Scientist: The site on this BPSL0761 family protein from Hydrogenophaga mixes greasy side chains with charges of both signs. How does a binder cover the former while accommodating the latter?

The target is: MTTPAERTRALRVASELLQDLVLRQDVPADLRVRAQRVLHHYPEEWQLRMMAEDWQRLGISTFGLEPEPGRPDPLDQLLTLKLRQG

The starting minibinder, 91 residues long, is: SKLSREELEKEIKEAFREFREAFKEFKDFTKEHNLDYSDIEDAIREELMYMEYKSKYLSSYSEEELEKILNKFRGLNKRFREFFDNLKANV

Predicted structure:
Amino acid sequence: MTTPAERTRALRVASELLQDLVLRQDVPADLRVRAQRVLHHYPEEWQLRMMAEDWQRLGISTFGLEPEPGRPDPLDQLLTLKLRQG
Amino acid sequence: SKLSREELEKEIKEAFREFREAFKEFKDFTKEHNLDYSDIEDAIREELMYMEYKSKYLSSYSEEELEKILNKFRGLNKRFREFFDNLKANV
């Protein structure tokens, strides 16, 4: 059975997969067009984050989404990497 | 010692405004010095959308949740300021 956190991860990773399909040369053009069409309407990462957080804080995450445990904040992660390079 | 709900909401909006202003200064600085930080810029734009959304719906959060939001926004400001200060020192 899929947990709400696993569902949130699946939605995020599916976006990454679709982006890879759009960019790879070895993917047939009709599949790339279909992937692009799905991506056009796909929730942005900040929207997925907000949905998961709202469902959790409202106590209704069992039916949908909840934040991924242990996932780093993308901006904080980037800032940490940039400070290490300096 | 504890901030009232009204004070929490005010401080959250102030932290959002501060972050937006810091980002503008950062973009001006990178343009002036011909630096490419597009990855940081993209991540900050995403975070600004997140902050803007929360700032519009503050009445839907408990005071405990507002405290967490404020700490998050202040933490982001602190982390970004540290990064930006370090960048300025090395250019």

Colleague: Every structure and binding effect here is predicted, not measured. Each mutant is compared with the parent, the best binder so far.

Scientist: Does the binder attach better after Y61E?

Colleague: No, it is predicted to attach about as before. The loop tyrosine rests against target R57, whereas glutamate only grazes it, and binder S60 loses its hydrogen bonds to that arginine. Favorable charge may offset those losses.

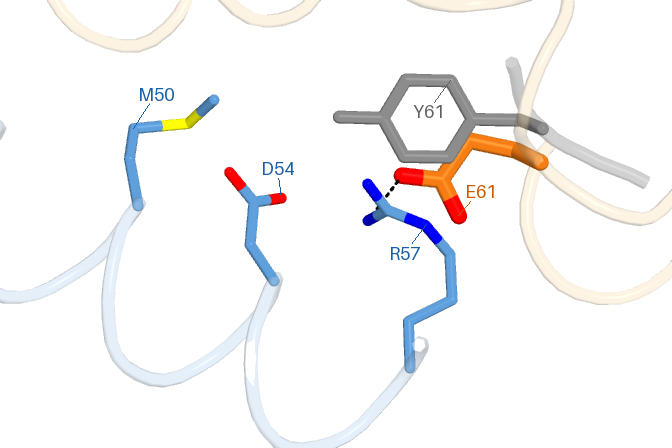
Y61E near target M50, D54 and R57, with the old side chain gray, the new one orange and target residues blue. These views use one predicted model apiece and draw its polar contacts as dashes; the text goes by what most predictions agree on, which may be fewer bonds.

Scientist: Describe the effect of E47H with E82L.

Colleague: Predicted affinity holds steady. Histidine in helix 2 still touches target L75, giving up both a salt bridge to target R49 and a repulsion from target D73. Leucine in helix 3 packs against target L83, which glutamate hardly reaches.

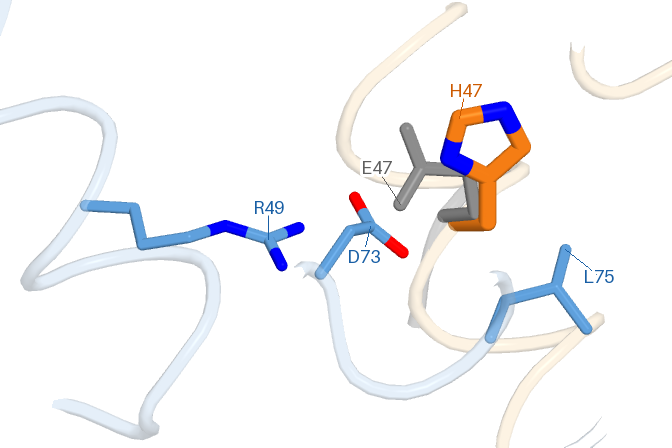
E47H beside target R49, D73 and L75.

Scientist: What happens to affinity with E47D?

Colleague: Computed affinity stays level. The shorter acid keeps the same attraction to target R49, repulsion from D73 and contact with L75.

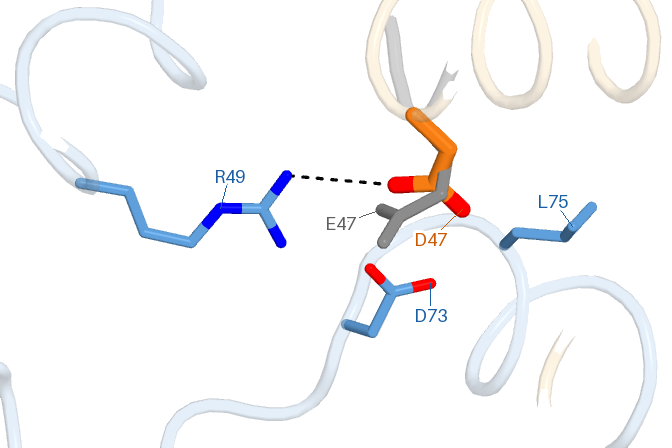
E47D beside target R49, D73 and L75.

Scientist: Is the E65A mutant tighter or looser than the parent?

Colleague: Looser, by prediction. Alanine cannot make the salt bridge that this helix 3 glutamate forms with target R57. The mutant cannot be placed reliably on the target, however, so that explanation is tentative.

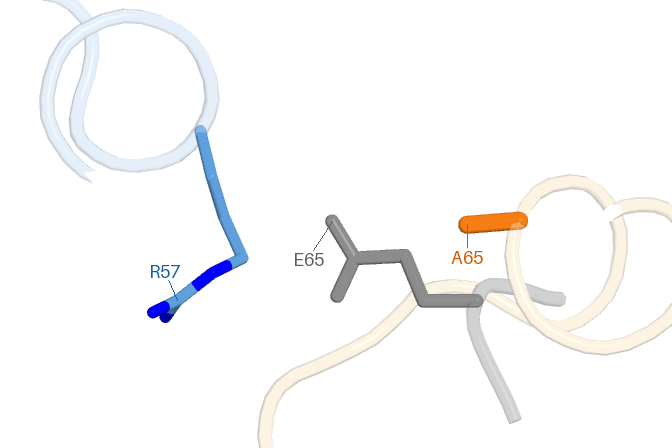
E65A with target R57.

Scientist: Does R79Y make the binder attach better?

Colleague: No, it is expected to attach less well. From helix 3, arginine forms a salt bridge with target D76 and hydrogen bonds to its backbone and to target T80. Tyrosine merely brushes target L79, so losing that polar network probably explains the drop.

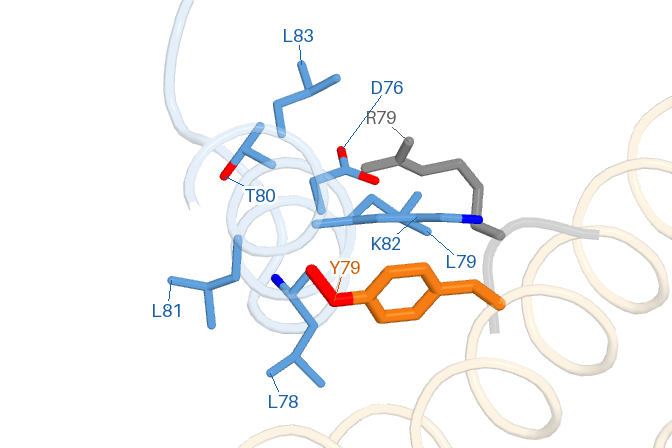
R79Y with target residues including D76, L79 and T80.

Scientist: How does predicted affinity respond to F83Y?

Colleague: It holds steady. Either ring lies against target L79, K82 and L83. Contacts appear elsewhere along helix 3, including a salt bridge from binder K72 to target D76, without a net benefit.

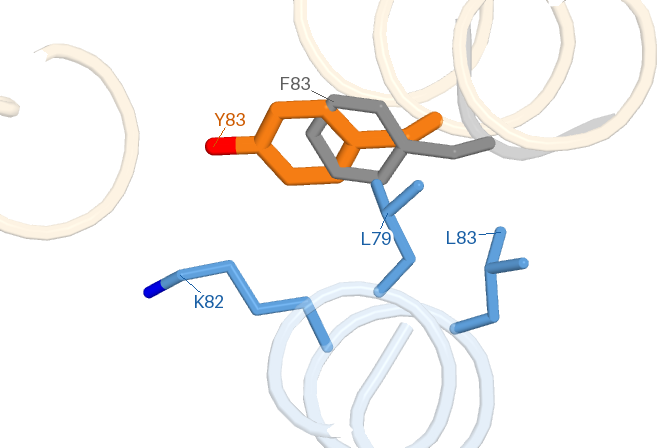
F83Y beside target L79, K82 and L83.

Scientist: What happens when N86S is introduced?

Colleague: Modelled affinity is about the same. Serine, late in helix 3, loses asparagine's contact with target L83, suggesting that this contact is dispensable.

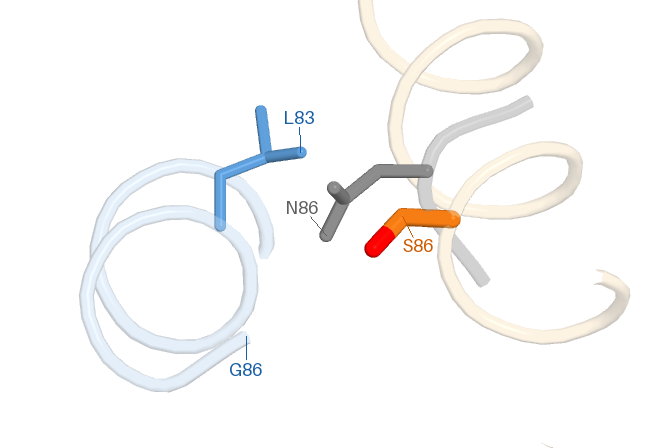
N86S with target L83 and G86.

Scientist: Is Y50E with Y53L tighter or looser?

Colleague: Neither, as predicted affinity matches the parent. In helix 2, binder Y50 lies across target R49, M50 and E53, hydrogen bonding to the last. Glutamate pairs with target R49 but sits near the like charge of E53, and binder E47 loses its own salt bridge. Leucine preserves binder Y53's contact with target M50.

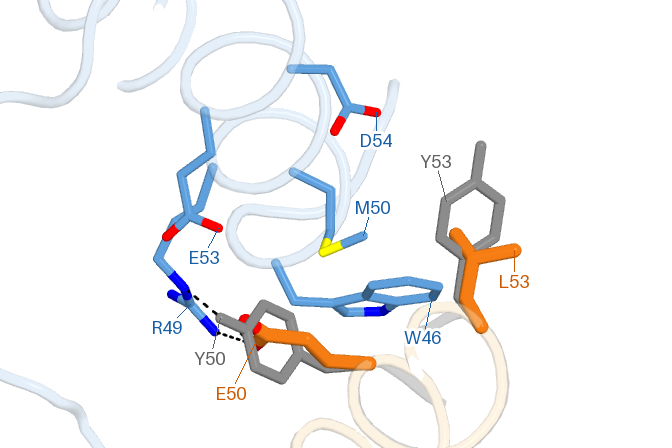
Y50E and Y53L with target W46, R49, M50, E53 and D54.

Scientist: Does the binder attach better with Y50E alone?

Colleague: No, about as before in the model. Glutamate touches target W46 and M50 and again takes over target R49 from binder E47, apparently trading one salt bridge for another.

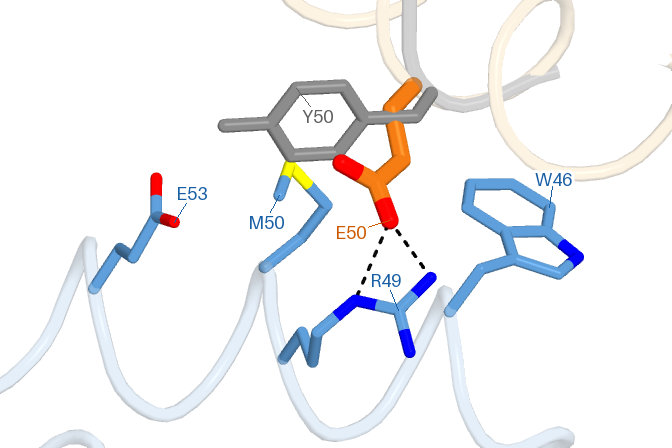
Y50E with target W46, R49, M50 and E53.

Scientist: Describe what K54H does to affinity.

Colleague: Predicted affinity stays level. This helix 2 position exchanges a salt bridge with target E53 for packing against target M50, and the two may be of similar value.

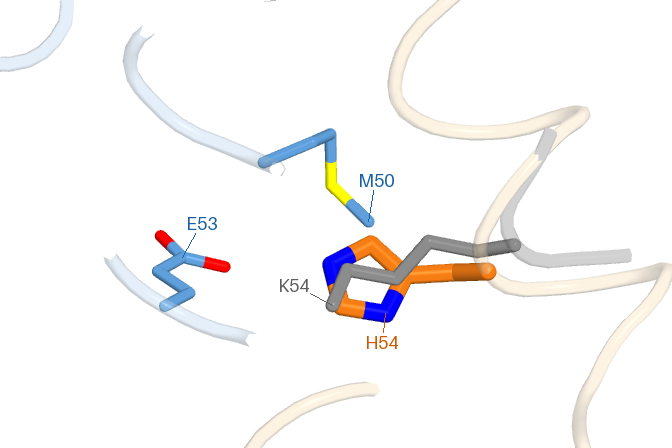
K54H beside target M50 and E53.

Scientist: What happens with F83P?

Colleague: Computed affinity holds steady. Of the ring's partners, proline keeps only target L83, and binder R79 loses its hydrogen bond to target T80. Proline also tends to disrupt helices, but new packing by binder Y37, D39 and I40 may compensate.

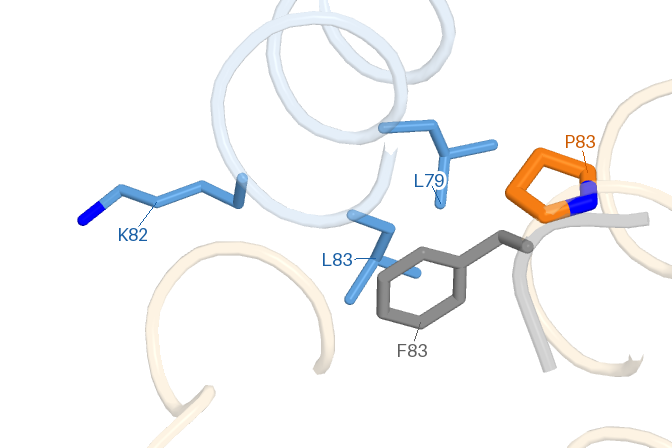
F83P with target L79, K82 and L83.

Scientist: Is the S60L mutant tighter or looser?

Colleague: Neither, by prediction. At the end of helix 2, leucine loses serine's side-chain hydrogen bond to target R57 but keeps the backbone one, so the hydroxyl seems optional. The starting design is still the parent.

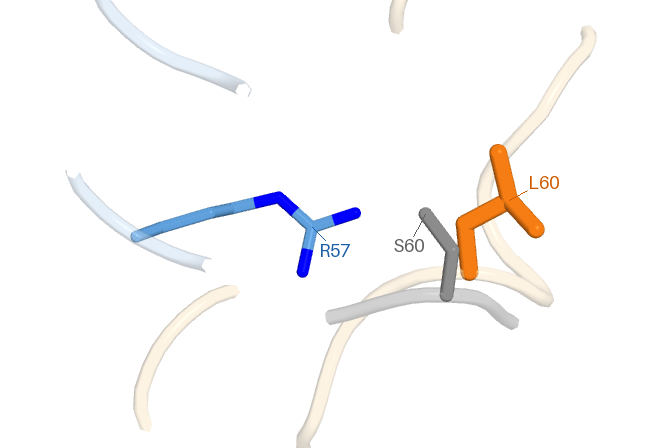
S60L beside target R57.

Scientist: Does the binder attach better with K72Y and R79K?

Colleague: Yes, it is predicted to attach better, and this mutant becomes the parent. In helix 3, binder K72 pairs with target D73 but lies near the positive target R49. Neutral tyrosine hydrogen bonds to both, plausibly relieving repulsion. Binder K79 loses arginine's backbone hydrogen bond but keeps the salt bridge to target D76 and the hydrogen bond to T80, while packing against target D76 and L79. Neither change appears alone, so the credit cannot be divided.

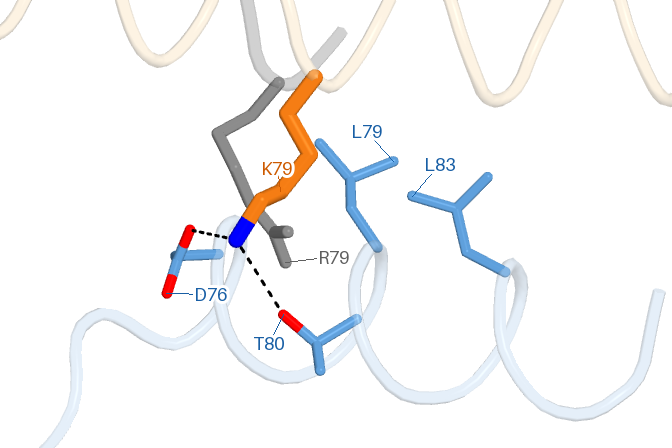
R79K with target D76, L79, T80 and L83.

Scientist: How does affinity respond to M49G with S55P?

Colleague: Predicted affinity falls sharply. Methionine covers target W46, which glycine scarcely reaches, and binder Y37 loses contact with target K82. Binder position 55 makes no lasting contact either way, but glycine and proline could both destabilize helix 2. Lost packing, a weakened helix or both may be responsible.

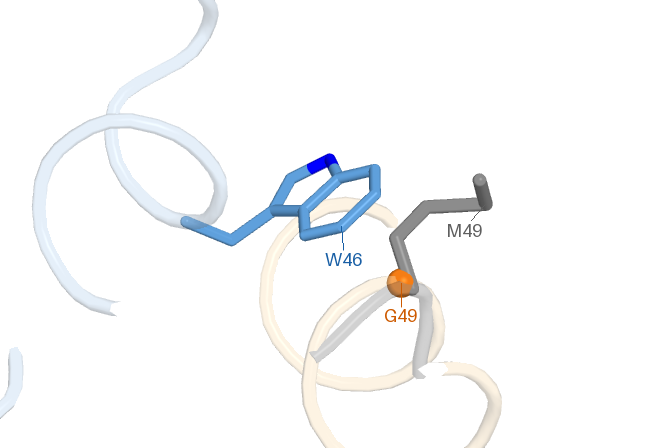
M49G beside target W46.

Scientist: What happens to affinity with Y61K?

Colleague: It falls in the prediction. Lysine loses the contact with target R57, binder S60 loses its hydrogen bonds there, and binder E46 loses one to target W46. Since Y61E also sacrifices the S60 bonds without penalty, positive charge near the arginine may be the problem, though the parents differ.

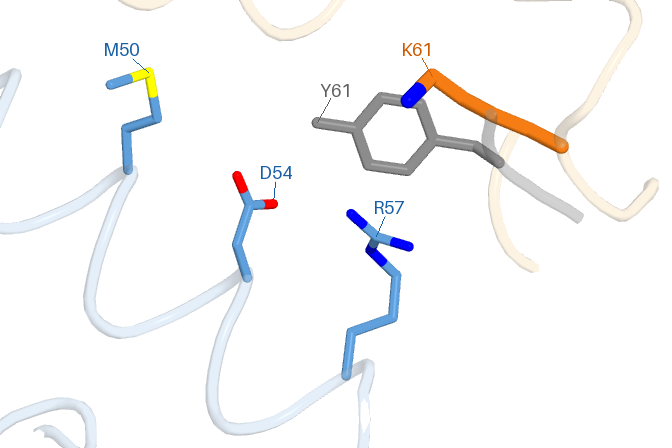
Y61K with target M50, D54 and R57.

Scientist: Is E46Q tighter or looser than the parent?

Colleague: Tighter, by prediction, and the change is carried forward. The helix 2 glutamate sits near another acid, target E44. Glutamine hydrogen bonds to that acid while keeping the packing and backbone hydrogen bond with target W46. Removing the charge while preserving shape is the likely benefit.

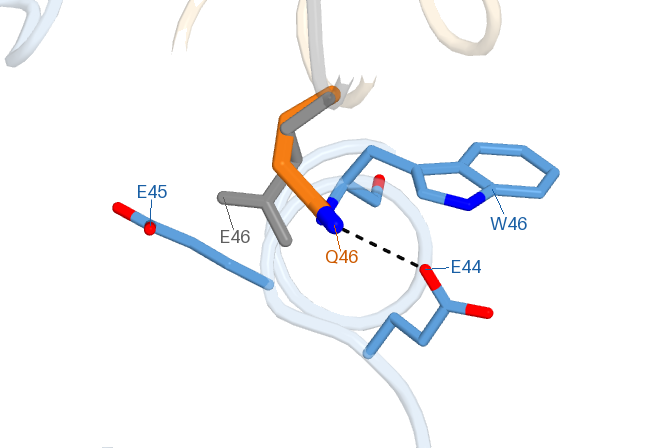
E46Q with target E44, E45 and W46.

Scientist: Does the binder attach better after I44A?

Colleague: Yes, it attaches better in the model, making this the new parent. Both side chains touch target L75 from helix 2. Binder R45 gains a salt bridge to target E44, and binder L76 meets target D76. However, binder D42 approaches the like charge of target E44, and binder Q46 loses its hydrogen bond there. A smaller side chain may let the helix settle differently, but these mixed contacts leave the reason open.

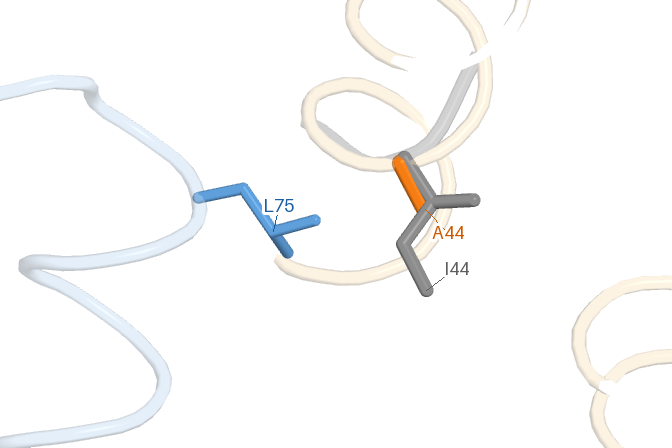
I44A beside target L75.

Scientist: Describe the effect of Y50R with Y53F.

Colleague: Predicted affinity falls, so the parent stays. Arginine pairs with target E53 but brings positive charge near target R49, which loses its salt bridge to binder E47. Phenylalanine still touches target M50 but lacks the hydroxyl that bonds to target D54 in this parent. Either change could be costly, despite a regained salt bridge between binder E65 and target R57.

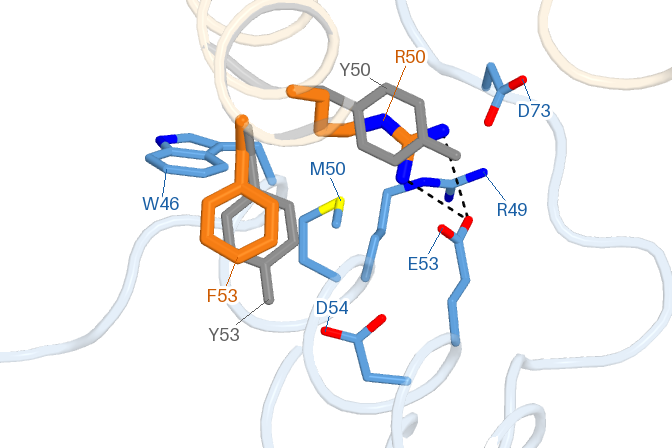
Y50R and Y53F with target residues including R49, M50, E53 and D54.

Scientist: Which design is best overall?

Colleague: The one carrying I44A, E46Q, K72Y and R79K, which has a confidently modelled interface and is predicted to bind far better than the start.

Its sequence is: SKLSREELEKEIKEAFREFREAFKEFKDFTKEHNLDYSDIEDAARQELMYMEYKSKYLSSYSEEELEKILNYFRGLNKKFREFFDNLKANV

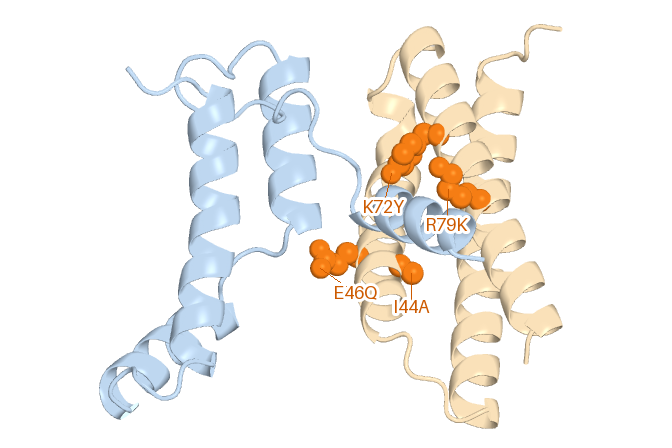
The final complex, with the target pale blue, the binder pale orange and side chains that differ from the start as orange spheres.

Scientist: What does this target want from a binder?

Colleague: The predictions favor nonpolar cover from helices 2 and 3, with carefully matched polar groups around it. Binder M49, Y50 and Y53 cover target W46 and M50, while binder I40, A43, a small A44, L76 and F83 meet the target's leucine-rich stretch. They favor neutral hydrogen bonders at binder 46, beside an acid, and at binder 72, between opposite charges, although Y72 is seen only together with K79. Binder 79 appears to need a positive side chain for target D76, and binder E65 is tentatively worth keeping. Binder positions 47, 54, 60, 83 and 86 tolerate the changes tried.

The predictions disfavor lysine at binder 61, tyrosine at 79, arginine at 50 combined with phenylalanine at 53, and especially glycine at 49 combined with proline at 55.